The target is the ATP synthase delta subunit from Gammaproteobacteria, or possibly one domain of it: MAELKTVARPYAKAAFEVARDSGQVAEWANMLSVLASATSESKLETALQNPAFSAQEKATALAEVCNEVVTDQGKAYLLNLAENKRLTLLPVISELFEEFKLNYEKAVDVTVTSAFALSTEQEQSLSASLSTKLDRQVNLVSDVDAALIGGVVIRTGDLIIDGSVRGKLAKLAEAINS

The starting design is a 69-residue minibinder: SPAAARAAARLIYRLLQRYLRGKARRSGDRREVRRAREMLREIRRIFERVQDGTMTPSDGMDEMLAVLR

Predicted structure:
Amino acid sequence: MAELKTVARPYAKAAFEVARDSGQVAEWANMLSVLASATSESKLETALQNPAFSAQEKATALAEVCNEVVTDQGKAYLLNLAENKRLTLLPVISELFEEFKLNYEKAVDVTVTSAFALSTEQEQSLSASLSTKLDRQVNLVSDVDAALIGGVVIRTGDLIIDGSVRGKLAKLAEAINS
Amino acid sequence: SPAAARAAARLIYRLLQRYLRGKARRSGDRREVRRAREMLREIRRIFERVQDGTMTPSDGMDEMLAVLR
């Protein structure tokens, strides 16, 4: 069972990244859940692994049985699984996708750009402070931009907080010229 | 679950249907074409019994796969 998750994890991660990047995580979760149910019967393993059936035949049949939820991206995903003999992993893939979805919903990605590289202690302190303020687990990505002169720019989602010296000087210049 | 078993039987039926129809189309041997068409009729009869409840989805899956032997 741990070996099945190891083989299935790259497929689940790929599906999750496609879903996340297109804003369709809920739709993909539902599609994978229905596909997992359709393929969970042990007697199907023999049929889905039978080399007499082509990958196209297997993928098309499965997409047709589940046609209410299977998208064009889902059809391509099913064909890829079938070509690699992984259709029987769909129940495990769905389980792993739900784990990725849960972790994604609990965590926020935060990008911190600073004029000078942050120490490990500075990163940990900033991450902890942001986690408390946001009431979320923080995935901190650190970057360096000497043009900031000092301070930091923090980005999370569409929100940008510019606490850099460059930003403060720009605001001052704007105020003087107004 | 009963819904999952019914979905699995339908999947096996559609898979066998596509396989046997393709085999019949590609074969140049009349005996092979006739045998494929006989198999198609048999899997349809089995699946109809699953749909009307006179055969369990589990037994239907076994019977349909056995047709290929």

The site is largely helical. It combines nonpolar target residues, including Ala38, Leu44, Ala61, Val65 and the loop residue Phe53, with charged ones such as Lys43, Glu57 and Glu64. The binder lays helix 1 across this surface, while helix 3 meets target Lys43. All structures and binding effects here are computed, not measured, and may be mistaken.

What does A4Q, near the beginning of helix 1, do to the starting design?

Result: The mutant ranks worse. Binder Ala4 only grazes target Ser37, Ser40 and Glu41. With glutamine there, the complex cannot be modelled reliably, so contacts offer no explanation. The starting design remains the current lead.

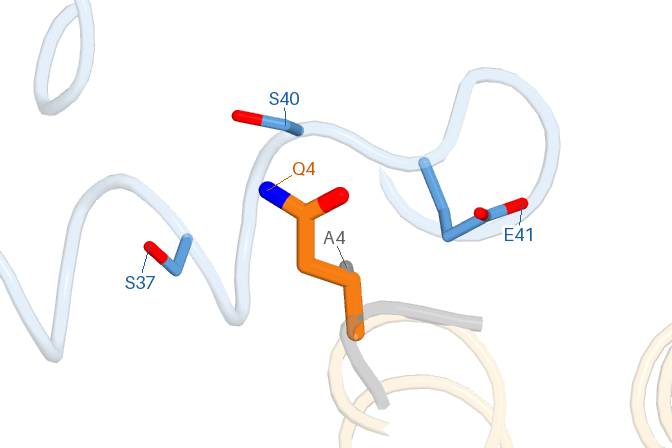
A4Q beside target Ser37, Ser40 and Glu41, with the old side chain gray, the new one orange and target residues blue. Here and below, any dashes link polar atoms that lie close in one sampled model; the text goes by what most predictions agree on, which may be fewer bonds.

And A8V, one turn farther along?

Result: It is predicted to bind far worse and is dropped. Binder Ala8 rests against target Glu41 and Leu44. The mutant has no dependable pose, but branched valine plausibly needs more room than this spot offers, and it is also a poorer helix former.

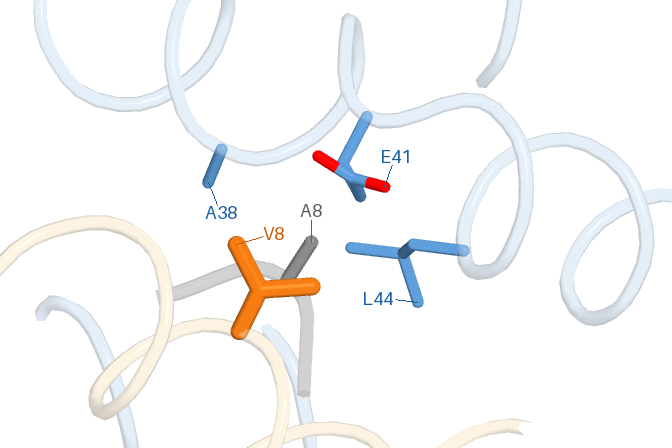
A8V with target Ala38, Glu41 and Leu44.

How does A7M+L15I, a pair of nonpolar substitutions in helix 1, fare?

Result: The pair ranks far better and becomes the current lead. Binder Met7 touches target Ala38, as alanine did. Ile15 keeps leucine's contacts with target Phe53 and Lys58 but leaves Glu57. Binder Arg14 now reaches target Ala61, and Arg18 reaches Glu57. The helix may be seated more snugly, though neither mutation can be credited alone.

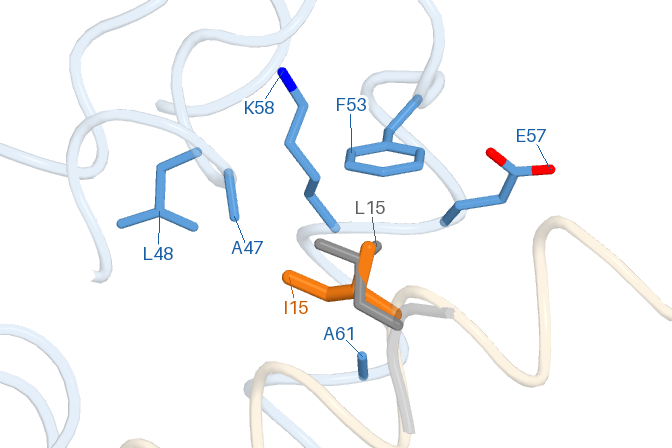
L15I among target Ala47, Leu48, Phe53, Glu57, Lys58 and Ala61.

What follows from R14K+Y19E, which swaps one positive residue for another and adds an acid?

Result: Affinity is expected to fall sharply, and the lead stands. Binder Lys14 preserves the packing on target Ala61 and Val65. Glu19 keeps Phe53, loses Ala52, touches Glu57 and hydrogen-bonds to the target's Ser54 backbone. Binder Arg18 gains a salt bridge to Glu57, while Ile15 loses Lys58. Trading a ring for an acid near Glu57 could be costly, but the two effects are not separated.

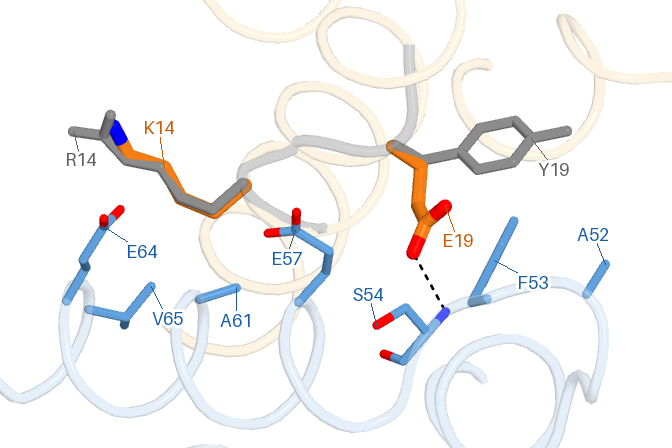
R14K+Y19E with target Ala52, Phe53, Ser54, Glu57, Ala61, Glu64 and Val65.

What about S1E+Y19R, with opposite charges at the binder's tip and in helix 1?

Result: This mutant ranks far worse and is set aside. Binder Ser1 only brushes target Glu41, while Tyr19 lies against Ala52 and Phe53. No reliable pose emerges, so repulsion from Glu41 and loss of the ring are both just possibilities.

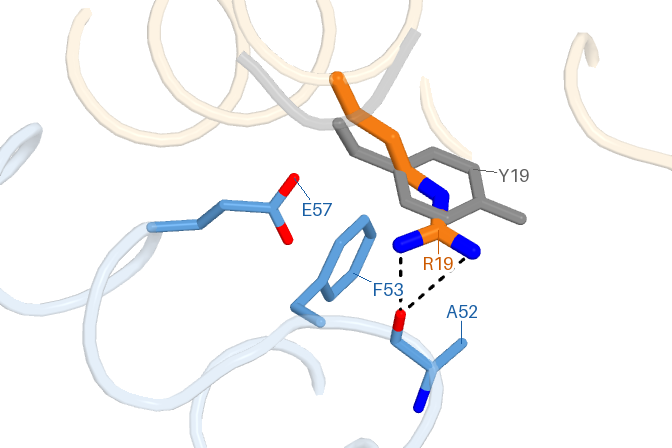
Y19R with target Ala52, Phe53 and Glu57.

What does L65Y do in helix 3?

Result: Predicted binding is essentially unchanged, and leucine stays. Binder Leu65 hardly reaches target Ala47, whereas tyrosine packs against Thr46 and Ala47 and hydrogen-bonds to the backbone of Lys43 and Ala47. Binder Arg14 gains a salt bridge to target Glu64, and Ile15 loses Lys58. Extra contacts need not make a better design.

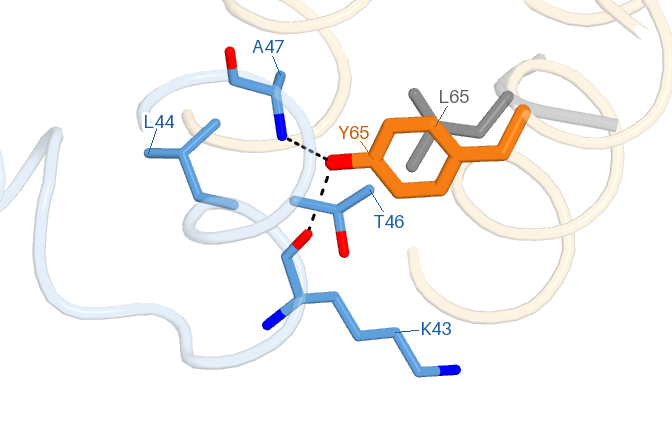
L65Y with target Lys43, Leu44, Thr46 and Ala47.

How do two phenylalanines, A8F+Y19F, affect the lead?

Result: They are predicted to destabilize the complex greatly, and neither is kept. There is no trustworthy pose to inspect. Binder position 19 loses only a hydroxyl, while position 8 must fit a whole ring against target Glu41 and Leu44. Given the valine result, crowding at position 8 is the likelier cause.

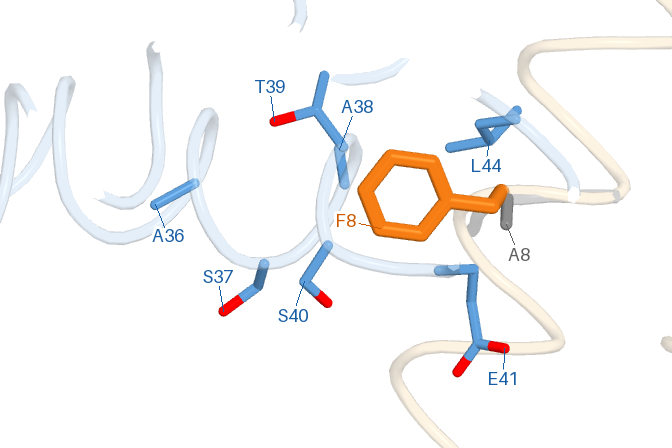
A8F laid onto the earlier design's pose, near target Ser37, Ala38, Glu41 and Leu44.

What happens with Y19G+M61E, which alters helices 1 and 3 together?

Result: The mutant is predicted to bind far worse and is discarded. Binder Gly19 scarcely meets target Phe53 and Glu57. Glu61 retains methionine's contact with target Lys43 but brings its negative charge close to Glu41. Helix 1 contacts also shift: binder Ala8 loses target Leu44 and Ile15 loses Lys58, while Ile12 gains Lys43. Repulsion, lost ring packing and glycine's flexibility could all contribute.

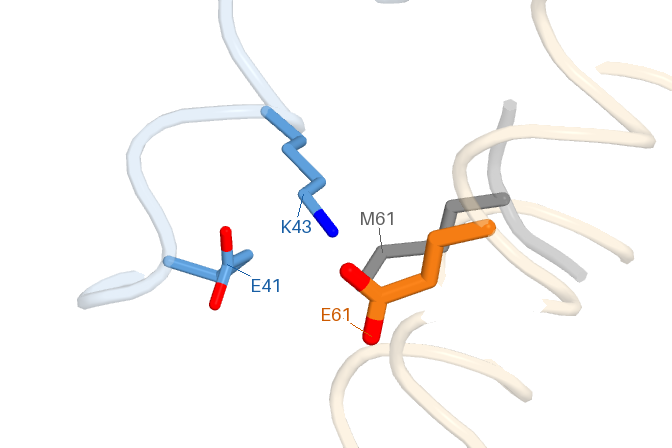
M61E with target Glu41 and Lys43.

Where does M7W+I12N, one bulkier and one more polar side chain, leave the design?

Result: It ranks far worse, so the lead holds. Binder Met7 and Ile12 normally cover target Ala38 and Leu44, respectively, and the mutant cannot be placed with confidence. Tryptophan may be too bulky, or asparagine too polar for a leucine surface, or both.

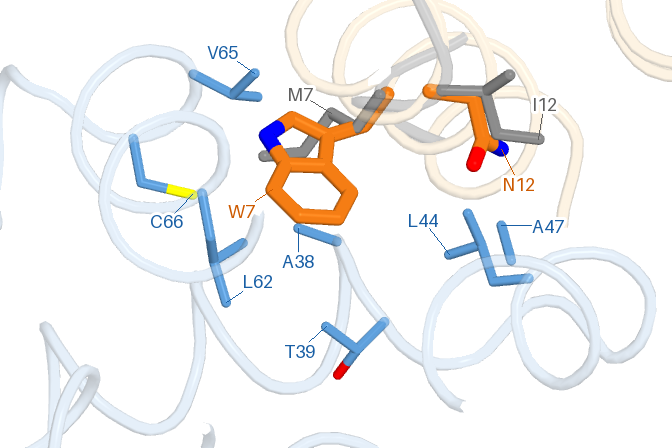
M7W+I12N laid onto the earlier design's pose, near target Ala38, Leu44, Ala47, Leu62 and Val65.

What is the effect of L11R, in the middle of helix 1?

Result: It is expected to reduce affinity greatly and is not retained. Binder Leu11 sits among target Leu44, Ala61, Leu62 and Val65, all nonpolar. Although the mutant's pose is uncertain, a long, charged side chain probably finds neither space nor a charge partner there.

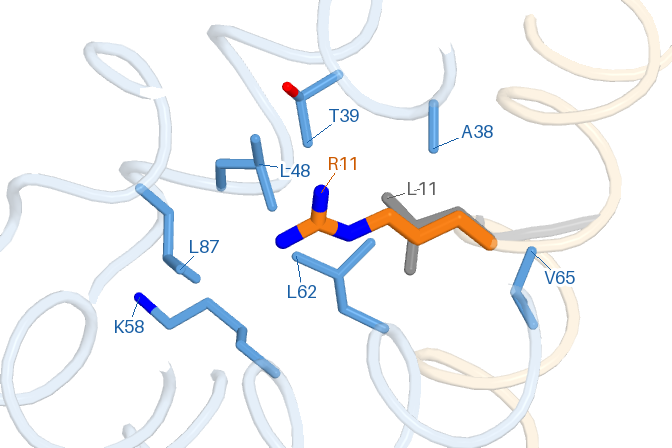
L11R laid onto the earlier design's pose, near target Ala38, Leu48, Lys58, Leu62 and Val65.

And L11A, at the same position?

Result: This mutation is predicted to stabilize the complex, and it joins A7M+L15I in the current lead. Binder Ala11 keeps only target Leu44, yet its neighbours gain: Ala4 meets target Ser37, Met7 meets Val34 and Ile12 meets Lys43. A smaller side chain seems to let the helix settle against the target, which would also fit the arginine result.

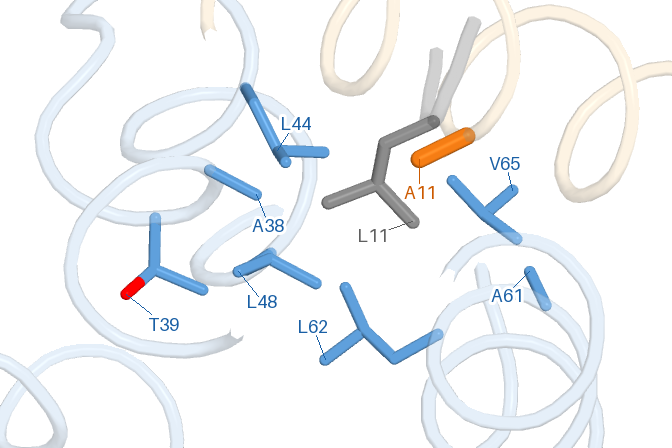
L11A among target Ala38, Leu44, Leu48, Ala61, Leu62 and Val65.

How does the new lead respond to R18A+Y19H?

Result: It ranks about the same, and the pair is not adopted. Binder Ala18 still touches target Glu57 but gives up arginine's Thr60 contact and Glu64 salt bridge. His19 keeps a ring against target Phe53 and adds Glu57. That bridge appears dispensable, unless histidine is compensating.

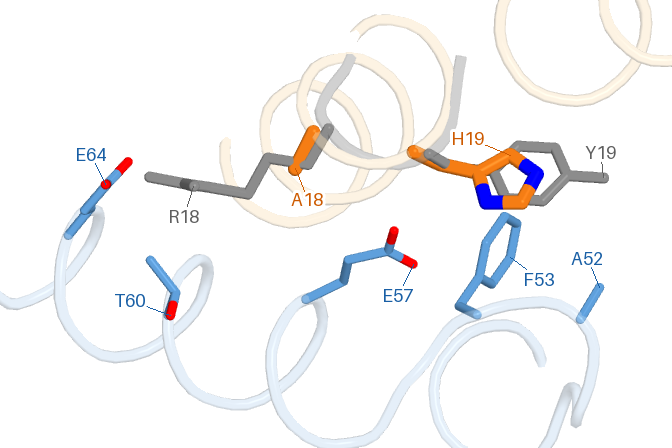
R18A+Y19H with target Ala52, Phe53, Glu57, Thr60 and Glu64.

What does R18Q+D62K do, changing a charge on each of helices 1 and 3?

Result: Binding is predicted to be far worse, and the lead is unchanged. Binder Arg18 and Asp62 normally form salt bridges with target Glu64 and Lys43, respectively. The mutant yields no reliable pose. Since alanine is tolerated at position 18, suspicion falls on Lys62, which would set a positive charge against Lys43, though that mutation is not tested alone.

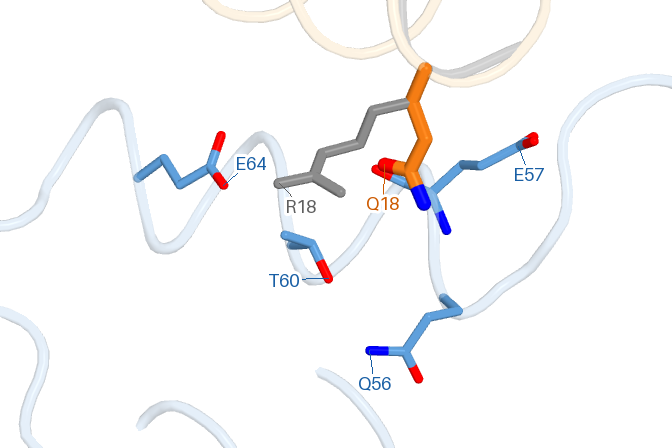
R18Q laid onto the earlier design's pose, near target Gln56, Glu57, Thr60 and Glu64.

What does A4Q do in the present lead?

Result: The ranking hardly moves, so alanine stays. Binder Ala4 now rests on target Ser37. Glutamine hydrogen-bonds to that residue's backbone and touches Glu41, which binder Met61 also reaches. The same mutation ranks worse in the starting design, so its effect evidently depends on the surrounding interface.

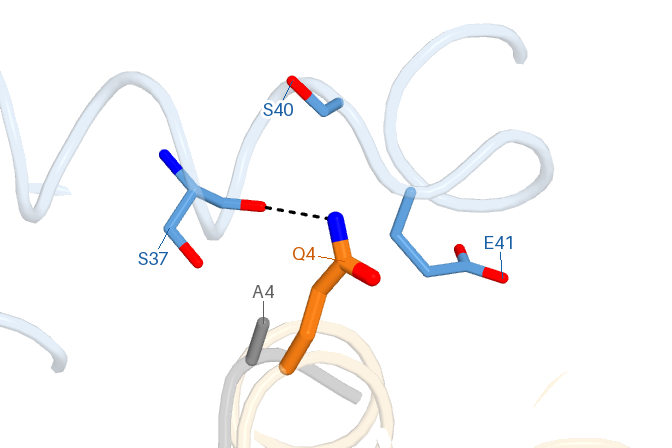
A4Q in the later lead, with target Ser37, Ser40 and Glu41.

How about R14L, exchanging a charged side chain for a nonpolar one?

Result: Expected affinity stays level, and arginine is retained. Binder Arg14 packs against target Ala61 and forms a salt bridge with Glu64. Leucine touches both without the bridge, suggesting that packing can stand in for charge here.

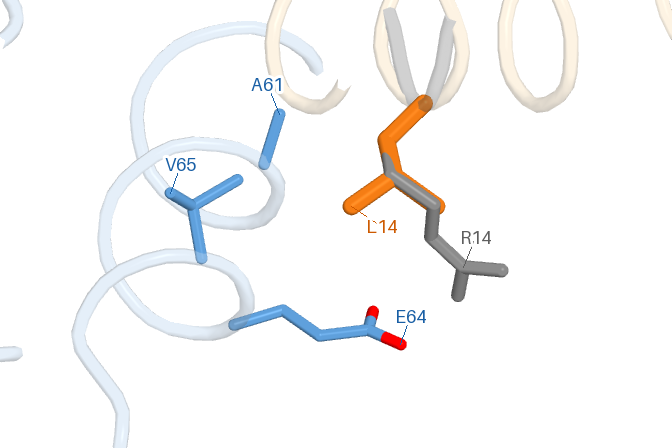
R14L with target Ala61, Glu64 and Val65.

What does Y19H do by itself?

Result: It makes no appreciable difference to predicted binding and is not carried forward. Like tyrosine, binder His19 lies against target Phe53, and it adds a hydrogen bond to Glu57. Binder Arg18 loses Glu57, while Ala4 gains Glu41. Since histidine alone is neutral, the earlier loss of Arg18 probably costs little.

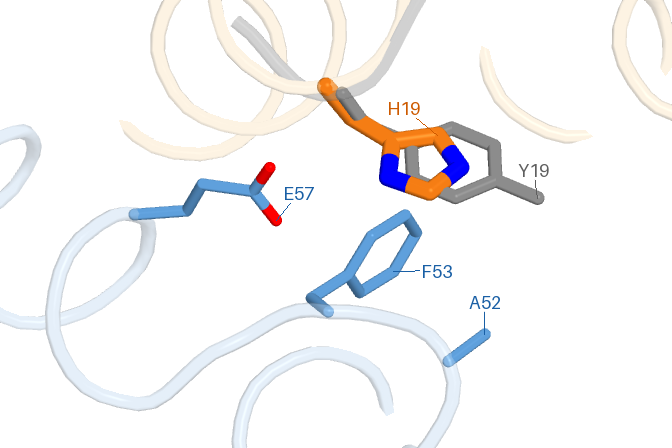
Y19H with target Ala52, Phe53 and Glu57.

What comes of L68A, near the end of helix 3?

Result: The mutant ranks alongside the lead, which keeps its leucine. Binder Leu68 touches target Phe53, whereas alanine makes no lasting target contact. Binder Ile15, Leu16 and Tyr19 also cover Phe53 in the lead, perhaps making this contact redundant.

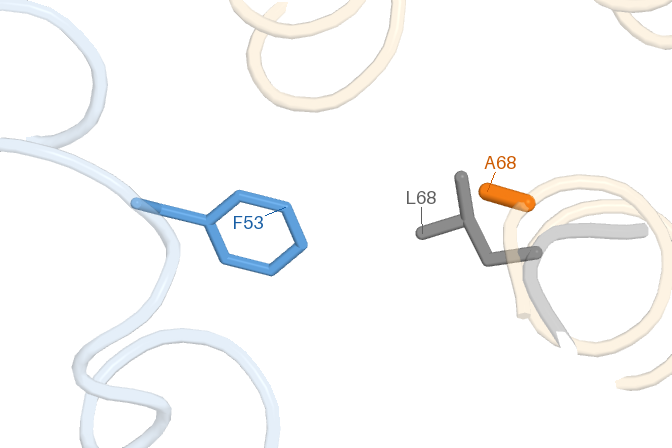
L68A with target Phe53.

The best design overall carries A7M+L11A+L15I, ranks far better than the start and has a confidently predicted interface: SPAAARMAARAIYRILQRYLRGKARRSGDRREVRRAREMLREIRRIFERVQDGTMTPSDGMDEMLAVLR

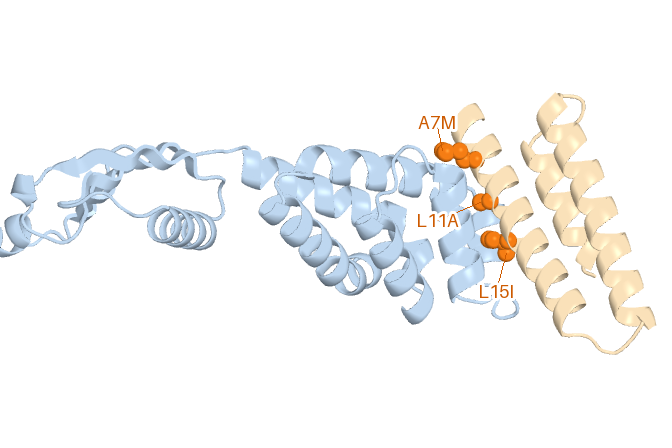
The final complex, with the target pale blue, the binder pale orange and side chains that differ from the start as orange spheres.

So what does this target want? The predictions favor a closely seated helix 1 with small and medium nonpolar side chains. Alanine suits binder positions 8 and 11, against target Leu44, with Ile12 alongside. Met7, on target Val34, Ala38 and Val65, and Ile15, on Phe53, Lys58 and Ala61, are favored as a pair. Binder Leu16 and a ring at position 19, tyrosine or histidine, also cover target Phe53. From helix 3, Ser58, Met61 and Asp62 engage target Lys43 through hydrogen bonds, packing and a salt bridge.

The predictions argue against bulk at binder position 8 and a long, charged residue at 11. Less certainly, because the mutations come in pairs, they disfavor tryptophan at 7, asparagine at 12, charged residues or glycine at 19, an acid at 61 and a positive charge at 62. Either salt bridge to target Glu64 appears expendable, and extra hydrogen bonds from positions 4, 19 or 65 bring no predicted gain. Fit on the nonpolar patch seems to matter more than added contacts.